User: The target is tRNA pseudouridine synthase A from Bacteroidota.

Target sequence: MERYFIYISFKGTMYHGWQIQPESVTIQKVLDDTLSTILKEKISTTGAGRTDAGVHAKMFCAHFDCAFIDADRNKTIIKKLNGLLPNDISVLSLIKVKPDAHARFSAVSRTYKYYISKSKNPFNYDSSWYFHKNLNVEKMNQACNILVGHNDFTSFSRLHTNVKNNLCRIYYAAWEETGEELVFTIKANRFLRNMVRAIVGTMIEAGIGKIDIAEFERIILSKDRGLAGQSAPSKGLFLTDIEYPEKIFIRP

Starting minibinder: KSTAEKIAEKMKDMNEEEARDFMEEYLLYEQYARKQAEIMGVDEEEMLKIFHKIMDDEKLMEKLMELASEGNREKLNKLFEEVQAQ

Modelled complex:
């Protein structure tokens, strides 16, 4: 058996996240069933991580094991997968990897973007958060500068983790204003469950002047999950990139 | 204590969602351990013992994650051998 990475894109609106769970429609379940049908063998994928219900991915990665797929069959398989998958899930590529490559454990970094609309827009309401109050983007970027100076993100770990180690290395974080959109980008080696949405929610409080930058840093230093802001809506959050070491790929 | 008894003890204060998340995480590490044993040509049960030691030690867990993301086979094998020797 050989190991493959599969890269997909999806809108999460109609799904209860990536991970298979009882009595819910998930991305993993749909992908596993479609792969099994096309490849004519039982396929079980392992994803790069969990995604919250309603969160989107411009790029998400999973691995699976199956019989060898030569280069000529690769493009045909992708075409067939995209022909059978629902409109909100797309296969981007299928790549052979080393036997010990792992979609979650081999990842070097993840990048998320969060989209806020400054005006009500009926064409993006399901992929951005309409926020009607004025936001001080300069203060929110000052909060980003505070954020990258820390590594213990217990204050943004939402209740569902018994993780003793809440350490994450944030490589960069920034807000960019473009027309009617405000876009947050954050890249780190790992993220805690719900962490990005909690960070965005807390930065919104800084952006409306509810907390100042000293308070924002005090929240981080408190390691108190209860002091972080309300988590931002999942519909604005996109996983946009997952980085892997080039040496795990077996390219034709 | 058996592996099942250790797992049950860790889970006793968890709600249903927390318990499901814990078991999913544990099974991912077990799957990874079995693949490591296959690649190294060693006994699966011995590799699982190594991984249980790693999972119980925060510093070893951080080292495992670092080496896994580097993709360095030699360093990973060395880590497993050092943990086994303890």
């Amino acid at each position: 058996m050989e190991r493959y990475f599969i890269y997909i894109s999806f809108k999460g609106t109609m799904y209860h996240g990536w991970q298979i769970q009882p009595e819910s429609v998930t991305i993993q379940k749909v992908l596993d069933d479609t792969l099994s049908t096309i490849l004519k063998e039982k396929i079980s994928t392992t994803g790069a991580g969990r995604t919250d219900a309603g969160v989107h991915a411009k790029m998400f990665c999973a691995h699976f094991d199956c019989a060898f797929i030569d280069a000529d069959r690769n493009k045909t398989i992708i075409k067939k997968l995209n022909g059978l998958l629902p409109n909100d899930i797309s296969v981007l590529s299928l790549i052979k990897v080393k036997p010990d490559a792992h979609a979650r454990f081999s990842a070097v970094s993840r990048t998320y973007k969060y989209y806020i609309s400054k005006s009500k827009n009926p064409f993006n309401y399901d992929s951005s958060w309409y926020f009607h109050k004025n936001l001080n983007v300069e203060k929110m970027n000052q909060a980003c500068n505070i954020l990258v100076g820390h590594n213990d993100f217990t204050s943004f770990s939402r209740l569902h983790t018994n993780v003793k180690n809440n350490l994450c290395r944030i490589y960069y974080a920034a807000w960019e204003e473009t027309g009617e959109e405000l876009v947050f980008t954050i890249k780190a080696n790992r993220f805690l469950r719900n962490m990005v949405r909690a960070i965005v929610g807390t930065m919104i409080e800084a952006g409306i002047g509810k907390i100042d930058i000293a308070e924002f840093e005090r929240i981080i230093l408190s390691k108190d999950r209860g002091l972080a802001g309300q988590s931002a809506p999942s519909k604005g959050l996109f996983l946009t990139d997952i980085e892997y070491p080039e040496k795990i790929f077996i390219r034709p | 204590k058996s592996t099942a008894e250790k797992i049950a003890e860790k889970m006793k204060d968890m709600n249903e969602e927390e318990a499901r998340d814990f078991m999913e995480e544990y099974l991912l590490y077990e799957q990874y351990a079995r693949k490591q044993a296959e690649i190294m040509g060693v006994d699966e049960e011995e590799m699982l013992k190594i991984f249980h030691k790693i999972m119980d030690d925060e510093k070893l867990m951080e080292k495992l994650m670092e080496l896994a993301s580097e993709g360095n086979r030699e360093k990973l094998n060395k880590l497993f051998e050092e943990v086994q020797a303890q």

Model: All structures and binding effects discussed here come from computation, not measurement.

User: What happens if the binder changes tyrosine 32 to glutamate and lysine 35 to glutamate?

Model: Computed binding drops steeply, with no reliable pose. Tyr32 originally packs on the target's His102 and Phe105, while Lys35 sits near the target's like-charged Arg3. Losing the aromatic packing may outweigh any relief of repulsion, though the changes aren't tested separately.

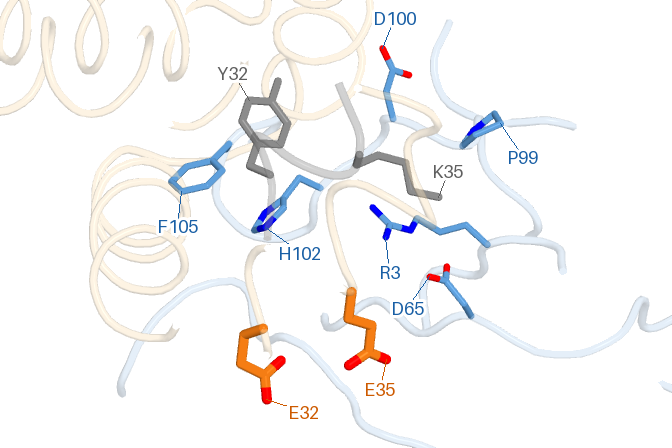
Tyrosine 32 to glutamate and lysine 35 to glutamate, overlaid on the earlier pose near Arg3, His102 and Phe105, with old side chains gray, new ones orange and target residues blue. The close-ups each come from a single predicted structure, whose polar contacts are dashed; the text follows the consensus of the predictions, so the two can differ.

User: And glutamate 58 to tyrosine with serine 69 to tyrosine?

Model: Computed binding goes down. Tyr58 keeps the target's Asn165 and adds Lys164; Tyr69 keeps the target's Val108 and adds Pro245. These extra contacts don't explain the decline, and the starting design remains the running best.

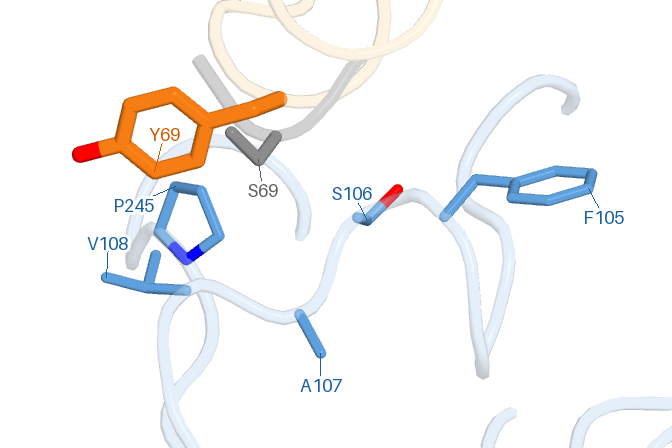
Serine 69 to tyrosine, near the target's Val108 and Pro245.

User: What about methionine 61 to glutamine?

Model: Computed binding goes up, making this mutant the running best. Met61 has no steady target contact, whereas Gln61 grazes the target's Asn165, plausibly a suitable neighbor for an amide. Elsewhere, the binder's Gln31 gains a hydrogen bond to the target's His102, and its Met65 moves from the target's Phe105 to Arg190, so the benefit may be indirect.

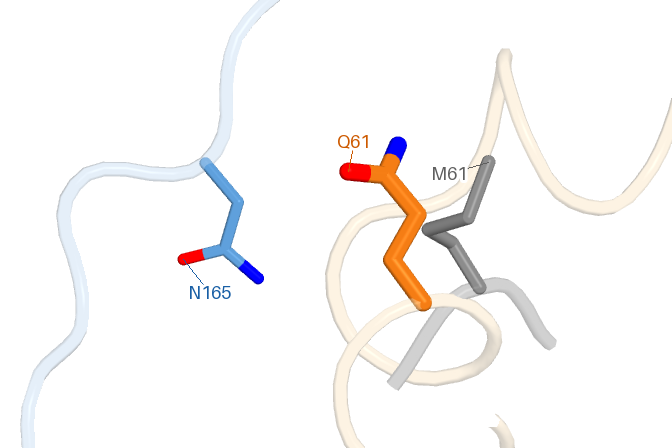
Methionine 61 to glutamine, beside the target's Asn165.

User: How does glutamine 61 to tryptophan fare with glutamate 62 to serine?

Model: It sends computed binding far down. Trp61 only brushes the target's Lys164, and Ser62 loses glutamate's faint contacts with the target's Asn165 and Leu167. Some contacts form elsewhere, but those just gained by the binder's Gln31 and Met65 disappear, suggesting an unfavorable shift in the fit.

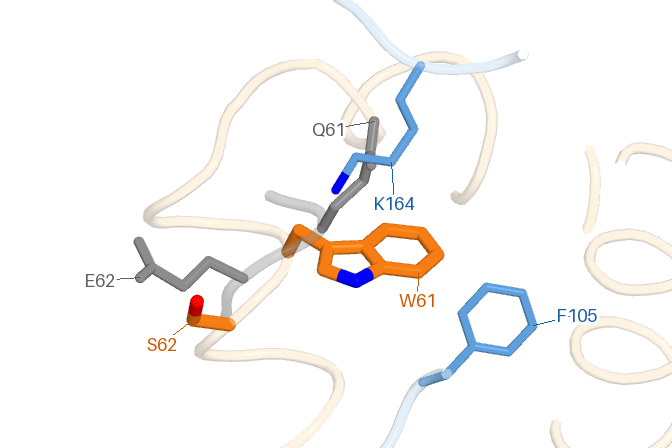
Glutamine 61 to tryptophan and glutamate 62 to serine, with the old binder overlaid on the new pose near the target's Phe105 and Lys164.

User: Suppose we change glutamine 31 to alanine and tyrosine 32 to lysine.

Model: Computed binding falls sharply, and the pose becomes uncertain. Alanine cannot make Gln31's hydrogen bonds to the target's Thr46 and His102, and lysine lacks the ring that rests on the target's His102 and Phe105. Either loss could be responsible.

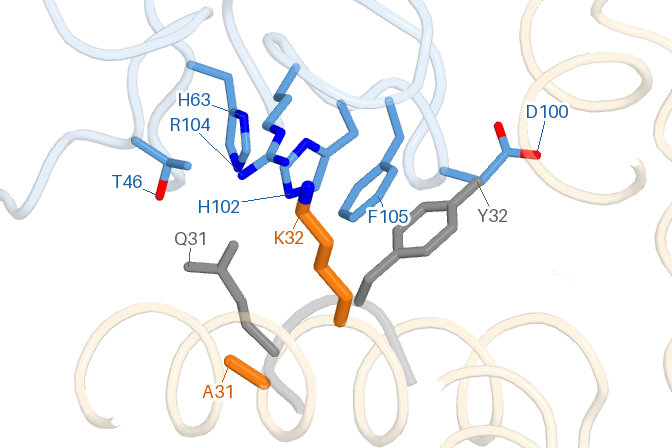
Glutamine 31 to alanine and tyrosine 32 to lysine, overlaid on the earlier pose near the target's Thr46, His102 and Phe105.

User: What do leucine 28 to isoleucine and lysine 35 to arginine do?

Model: Computed binding rises, and both carry into the running best. Leu28 packs on the target's Arg104; Ile28 also reaches Phe105. Arg35 remains near the target's Arg3 but adds a salt bridge to its Asp65 and a hydrogen bond to its Pro99 backbone. Arginine's broad charged tip can serve several partners, though either change may supply the gain.

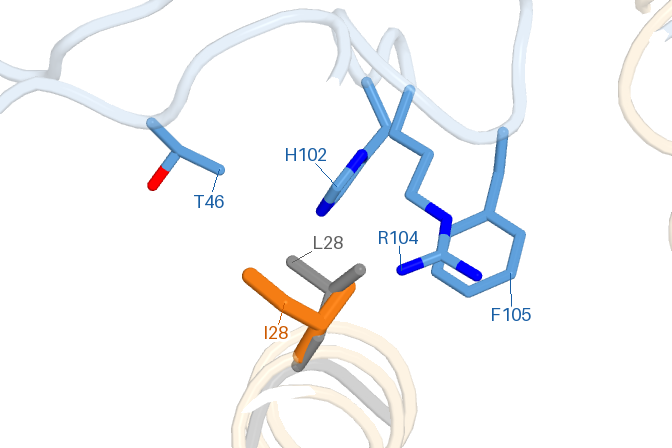
Leucine 28 to isoleucine, among the target's Thr46, His102, Arg104 and Phe105.

User: How about isoleucine 28 to valine with serine 69 to tryptophan?

Model: There is a large drop in computed binding. The shorter Val28 keeps the target's Phe105 but loses Arg104. Trp69 spreads beyond the target's Val108 to Ser106 and Pro245, while the binder's Met65 leaves the target's Arg190. Lost packing or awkward bulk could be the cause.

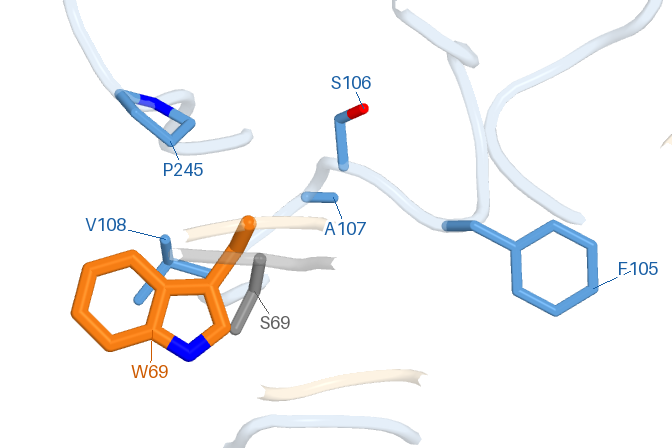
Serine 69 to tryptophan, near the target's Ser106, Val108 and Pro245.

User: And glutamate 18 to lysine with asparagine 77 to alanine?

Model: Computed binding goes down heavily, leaving no dependable pose. Glu18 packs on the target's Leu159 and Thr161, while Asn77 has no steady target contact. Lysine is the likelier culprit, since that target loop also carries the positive Arg158.

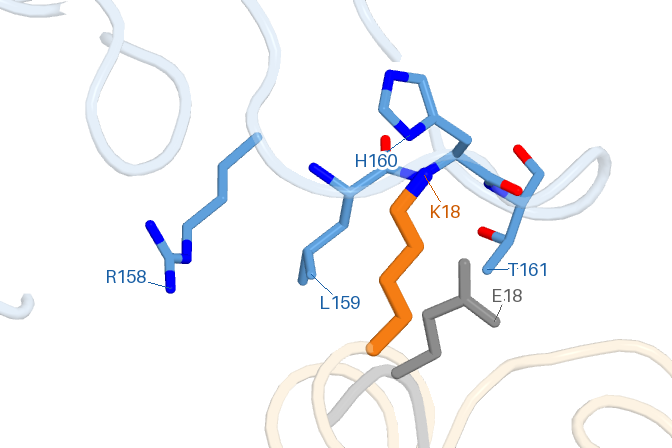
Glutamate 18 to lysine, overlaid on the earlier pose by the target's Arg158, Leu159 and Thr161.

User: What does glutamate 70 to tryptophan do alone?

Model: It lowers computed binding. Both residues hydrogen-bond to the target's Lys247 through the backbone, so contacts don't explain the result. The ring finds no partner, and losing a negative charge near lysine may matter.

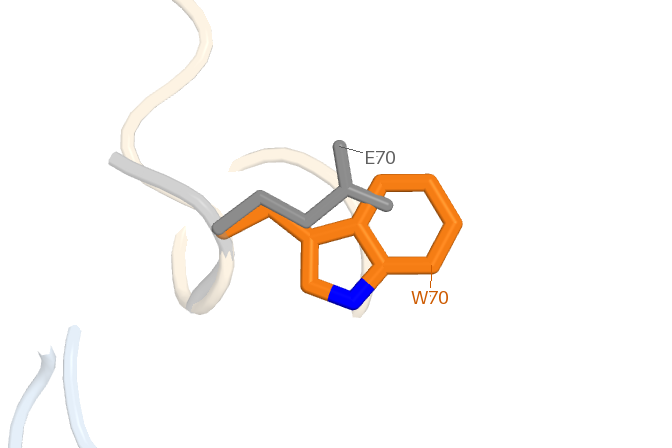
Glutamate 70 to tryptophan, with no target residue close enough to draw.

User: What about glutamate 17 to aspartate with glutamate 24 to phenylalanine?

Model: Computed binding holds about level, so the running best stays. Asp17 keeps a salt bridge to the target's Arg158 but loses the one to Arg193, along with packing on Arg158 and Leu159. Phe24 trades a salt bridge with the target's Arg50 for packing on it and Gln19. Gains and losses may cancel.

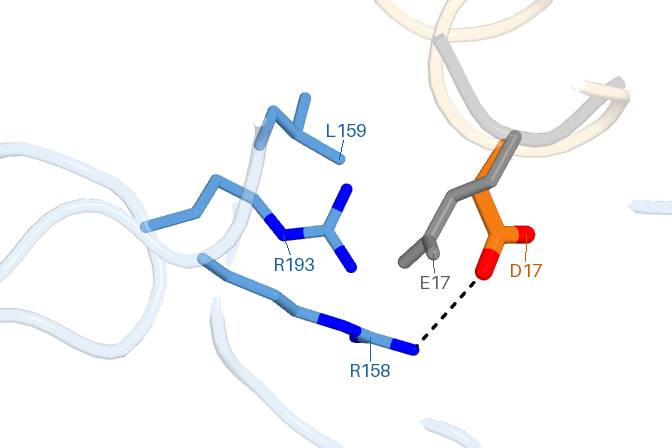
Glutamate 17 to aspartate, near the target's Arg158, Leu159 and Arg193.

User: And glutamine 61 to glycine?

Model: Computed binding goes down. In the running best, Gln61 now hydrogen-bonds to the target's Asn165, which glycine hardly reaches. The binder's Asp21 also loses its salt bridge to the target's Lys164. The missing amide probably matters, as may glycine's tendency to loosen helices.

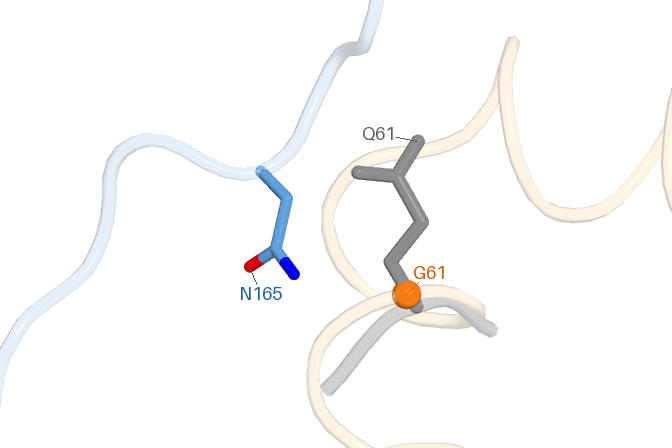
Glutamine 61 to glycine, beside the target's Asn165.

User: What follows from glutamate 25 to leucine and glutamate 58 to aspartate?

Model: A steep fall in computed binding, without a trustworthy pose. Leucine cannot keep Glu25's salt bridge to the target's Arg104, and aspartate may be too short to pack on the target's Asn165 and Leu167 as Glu58 does.

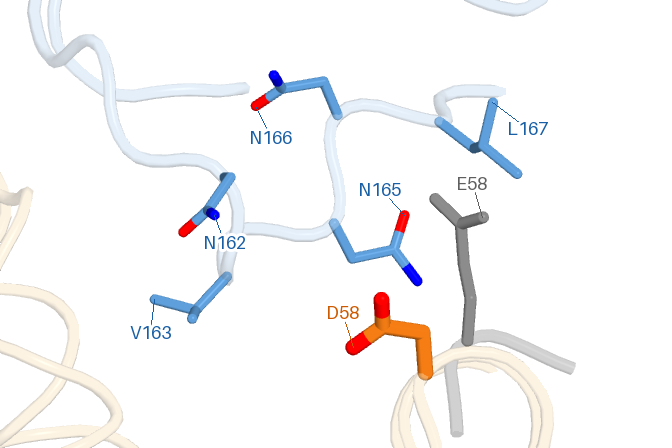
Glutamate 58 to aspartate, overlaid on the earlier pose near the target's Asn165 and Leu167.

User: How does glutamate 24 to aspartate go with serine 69 to tryptophan?

Model: Computed binding ends up much lower. Asp24 retains the salt bridge to the target's Arg50. Trp69 adds contacts around the target's Val108, including a hydrogen bond to Ala107's backbone, but the binder's Ile39 leaves the target's Pro99. Every mutant with a ring at 69 declines, suggesting bulk disturbs the fit, though each carries another change.

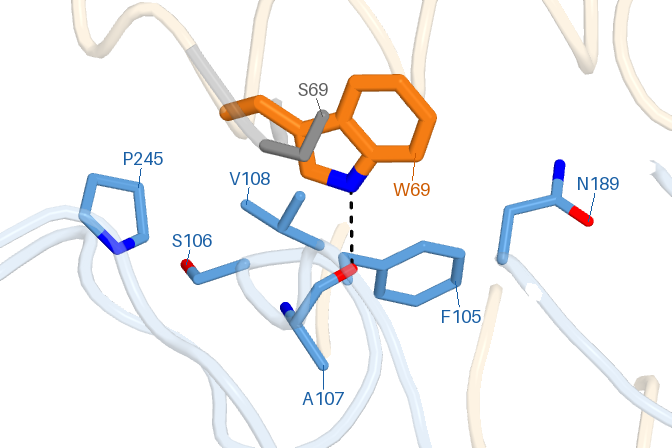
Serine 69 to tryptophan, near the target's Ala107, Val108 and Asn189.

User: What about isoleucine 28 to alanine?

Model: Down goes computed binding. Alanine scarcely reaches the target's Arg104 and Phe105, where isoleucine packs. This lone change suggests the position needs a larger nonpolar side chain, consistent with the valine mutant.

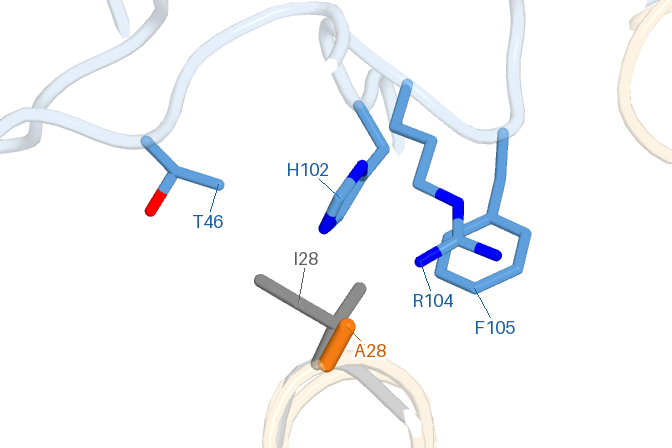
Isoleucine 28 to alanine, facing the target's Arg104 and Phe105.

User: And glutamate 25 to lysine with glutamine 31 to glycine?

Model: Computed binding plunges, and no convincing pose emerges. Lysine puts positive charge where Glu25 pairs with the target's Arg104, and glycine removes Gln31's hydrogen bonds to the target's Thr46 and His102. Both could hurt.

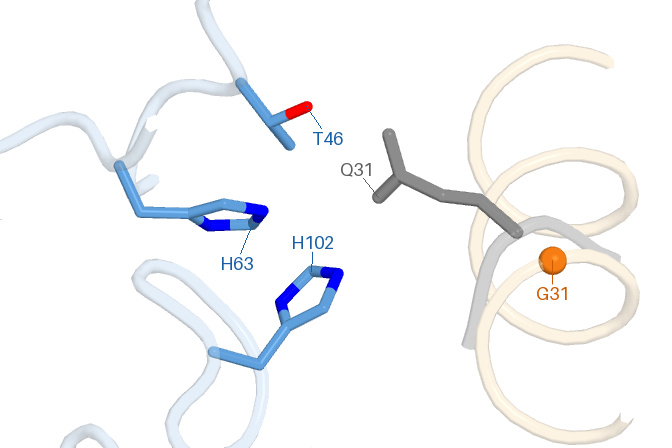
Glutamine 31 to glycine, overlaid on the earlier pose near the target's Thr46 and His102.

User: What do tyrosine 26 to valine and glutamate 62 to asparagine give?

Model: Computed binding goes up, and this mutant becomes the running best. Neither residue at 26 steadily contacts the target. Asn62 hydrogen-bonds to the target's Asn165, which Glu62 only skims, while the binder's Ile28 exchanges the target's Phe105 for Thr46 and His102. The amide pairing is a plausible cause, but Val26 could help indirectly.

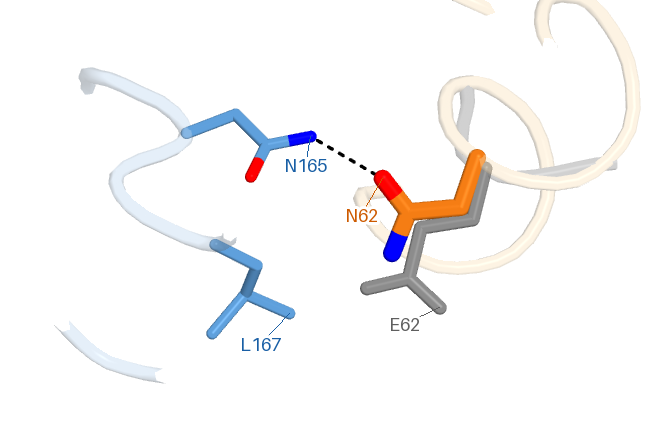
Glutamate 62 to asparagine, near the target's Asn165 and Leu167.

User: How about serine 2 to threonine with glutamine 36 to methionine?

Model: Computed binding is essentially unchanged, and neither is kept. Position 2 makes no steady target contact either way. Met36 packs on the target's Asp100, which Gln36 merely brushes, but a nonpolar chain probably gains little against a charged group.

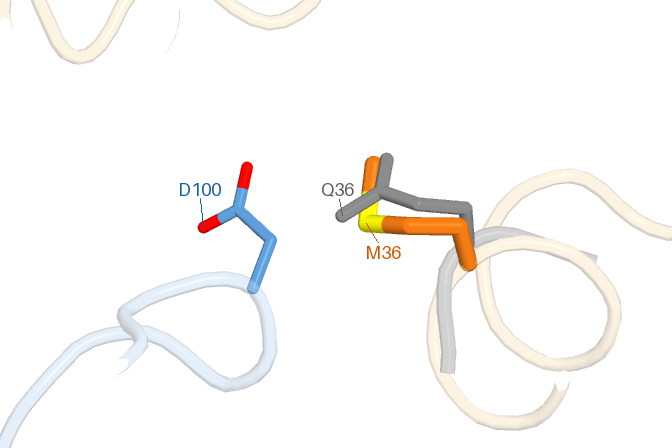
Glutamine 36 to methionine, beside the target's Asp100.

User: And glutamate 18 to aspartate with glutamate 25 to tyrosine?

Model: Computed binding goes far down, with the pose unresolved. Aspartate may fall short of Glu18's packing on the target's Leu159 and Thr161 and its hydrogen bond to His160's backbone. Tyrosine lacks the charge for Glu25's salt bridge to the target's Arg104.

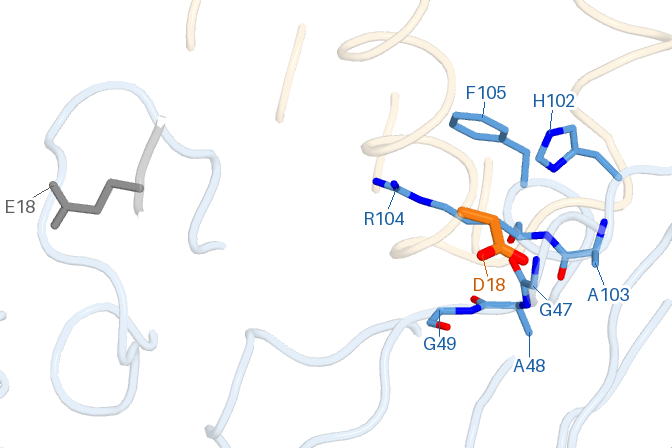
Glutamate 18 to aspartate, overlaid on the earlier pose, with the target's His102, Arg104 and Phe105 among the residues drawn.

User: Which design is best overall?

Model: The one combining tyrosine 26 to valine, leucine 28 to isoleucine, lysine 35 to arginine, methionine 61 to glutamine and glutamate 62 to asparagine. Its computed binding is far above the start's, with a confidently predicted interface.

Final sequence: KSTAEKIAEKMKDMNEEEARDFMEEVLIYEQYARRQAEIMGVDEEEMLKIFHKIMDDEKLQNKLMELASEGNREKLNKLFEEVQAQ

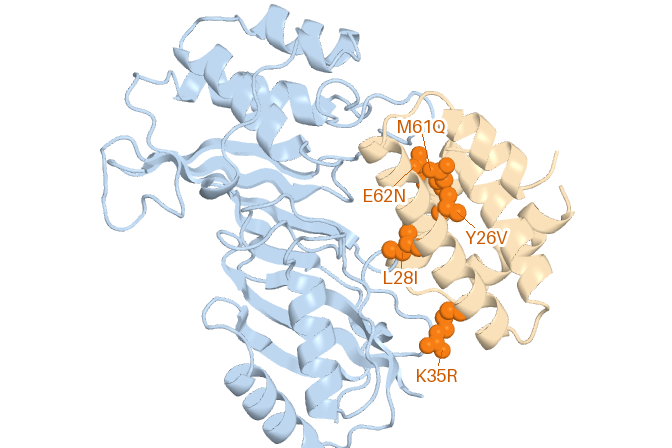
The final complex, with the target pale blue, the binder pale orange and changed side chains as orange spheres.

User: What does this target want from a binder?

Model: The predictions favor a second helix with acidic residues facing the target's positive ones: Glu17 toward Arg158 and Arg193, Asp21 toward Lys164 and Arg193, and Glu25 toward Arg104. Glu18 suits the target's loop around His160, while position 24 appears more tolerant.

Further along, they favor the binder's nonpolar Ile28, hydrogen-bonding Gln31 and aromatic Tyr32 around the target's Thr46, His102 and Phe105, with Arg35 reaching the target's Asp65. On the fourth helix, they favor amides at 61 and 62 facing the target's Asn165, a small residue at 69 and glutamate at 70.

They disfavor shrinking 28, removing the side chain at 61, adding rings at 69 or 70, and replacing 18, 25, 31 or 32, although the evidence for those four and for 69 comes only from paired changes. Extra contacts alone do not reliably raise computed binding.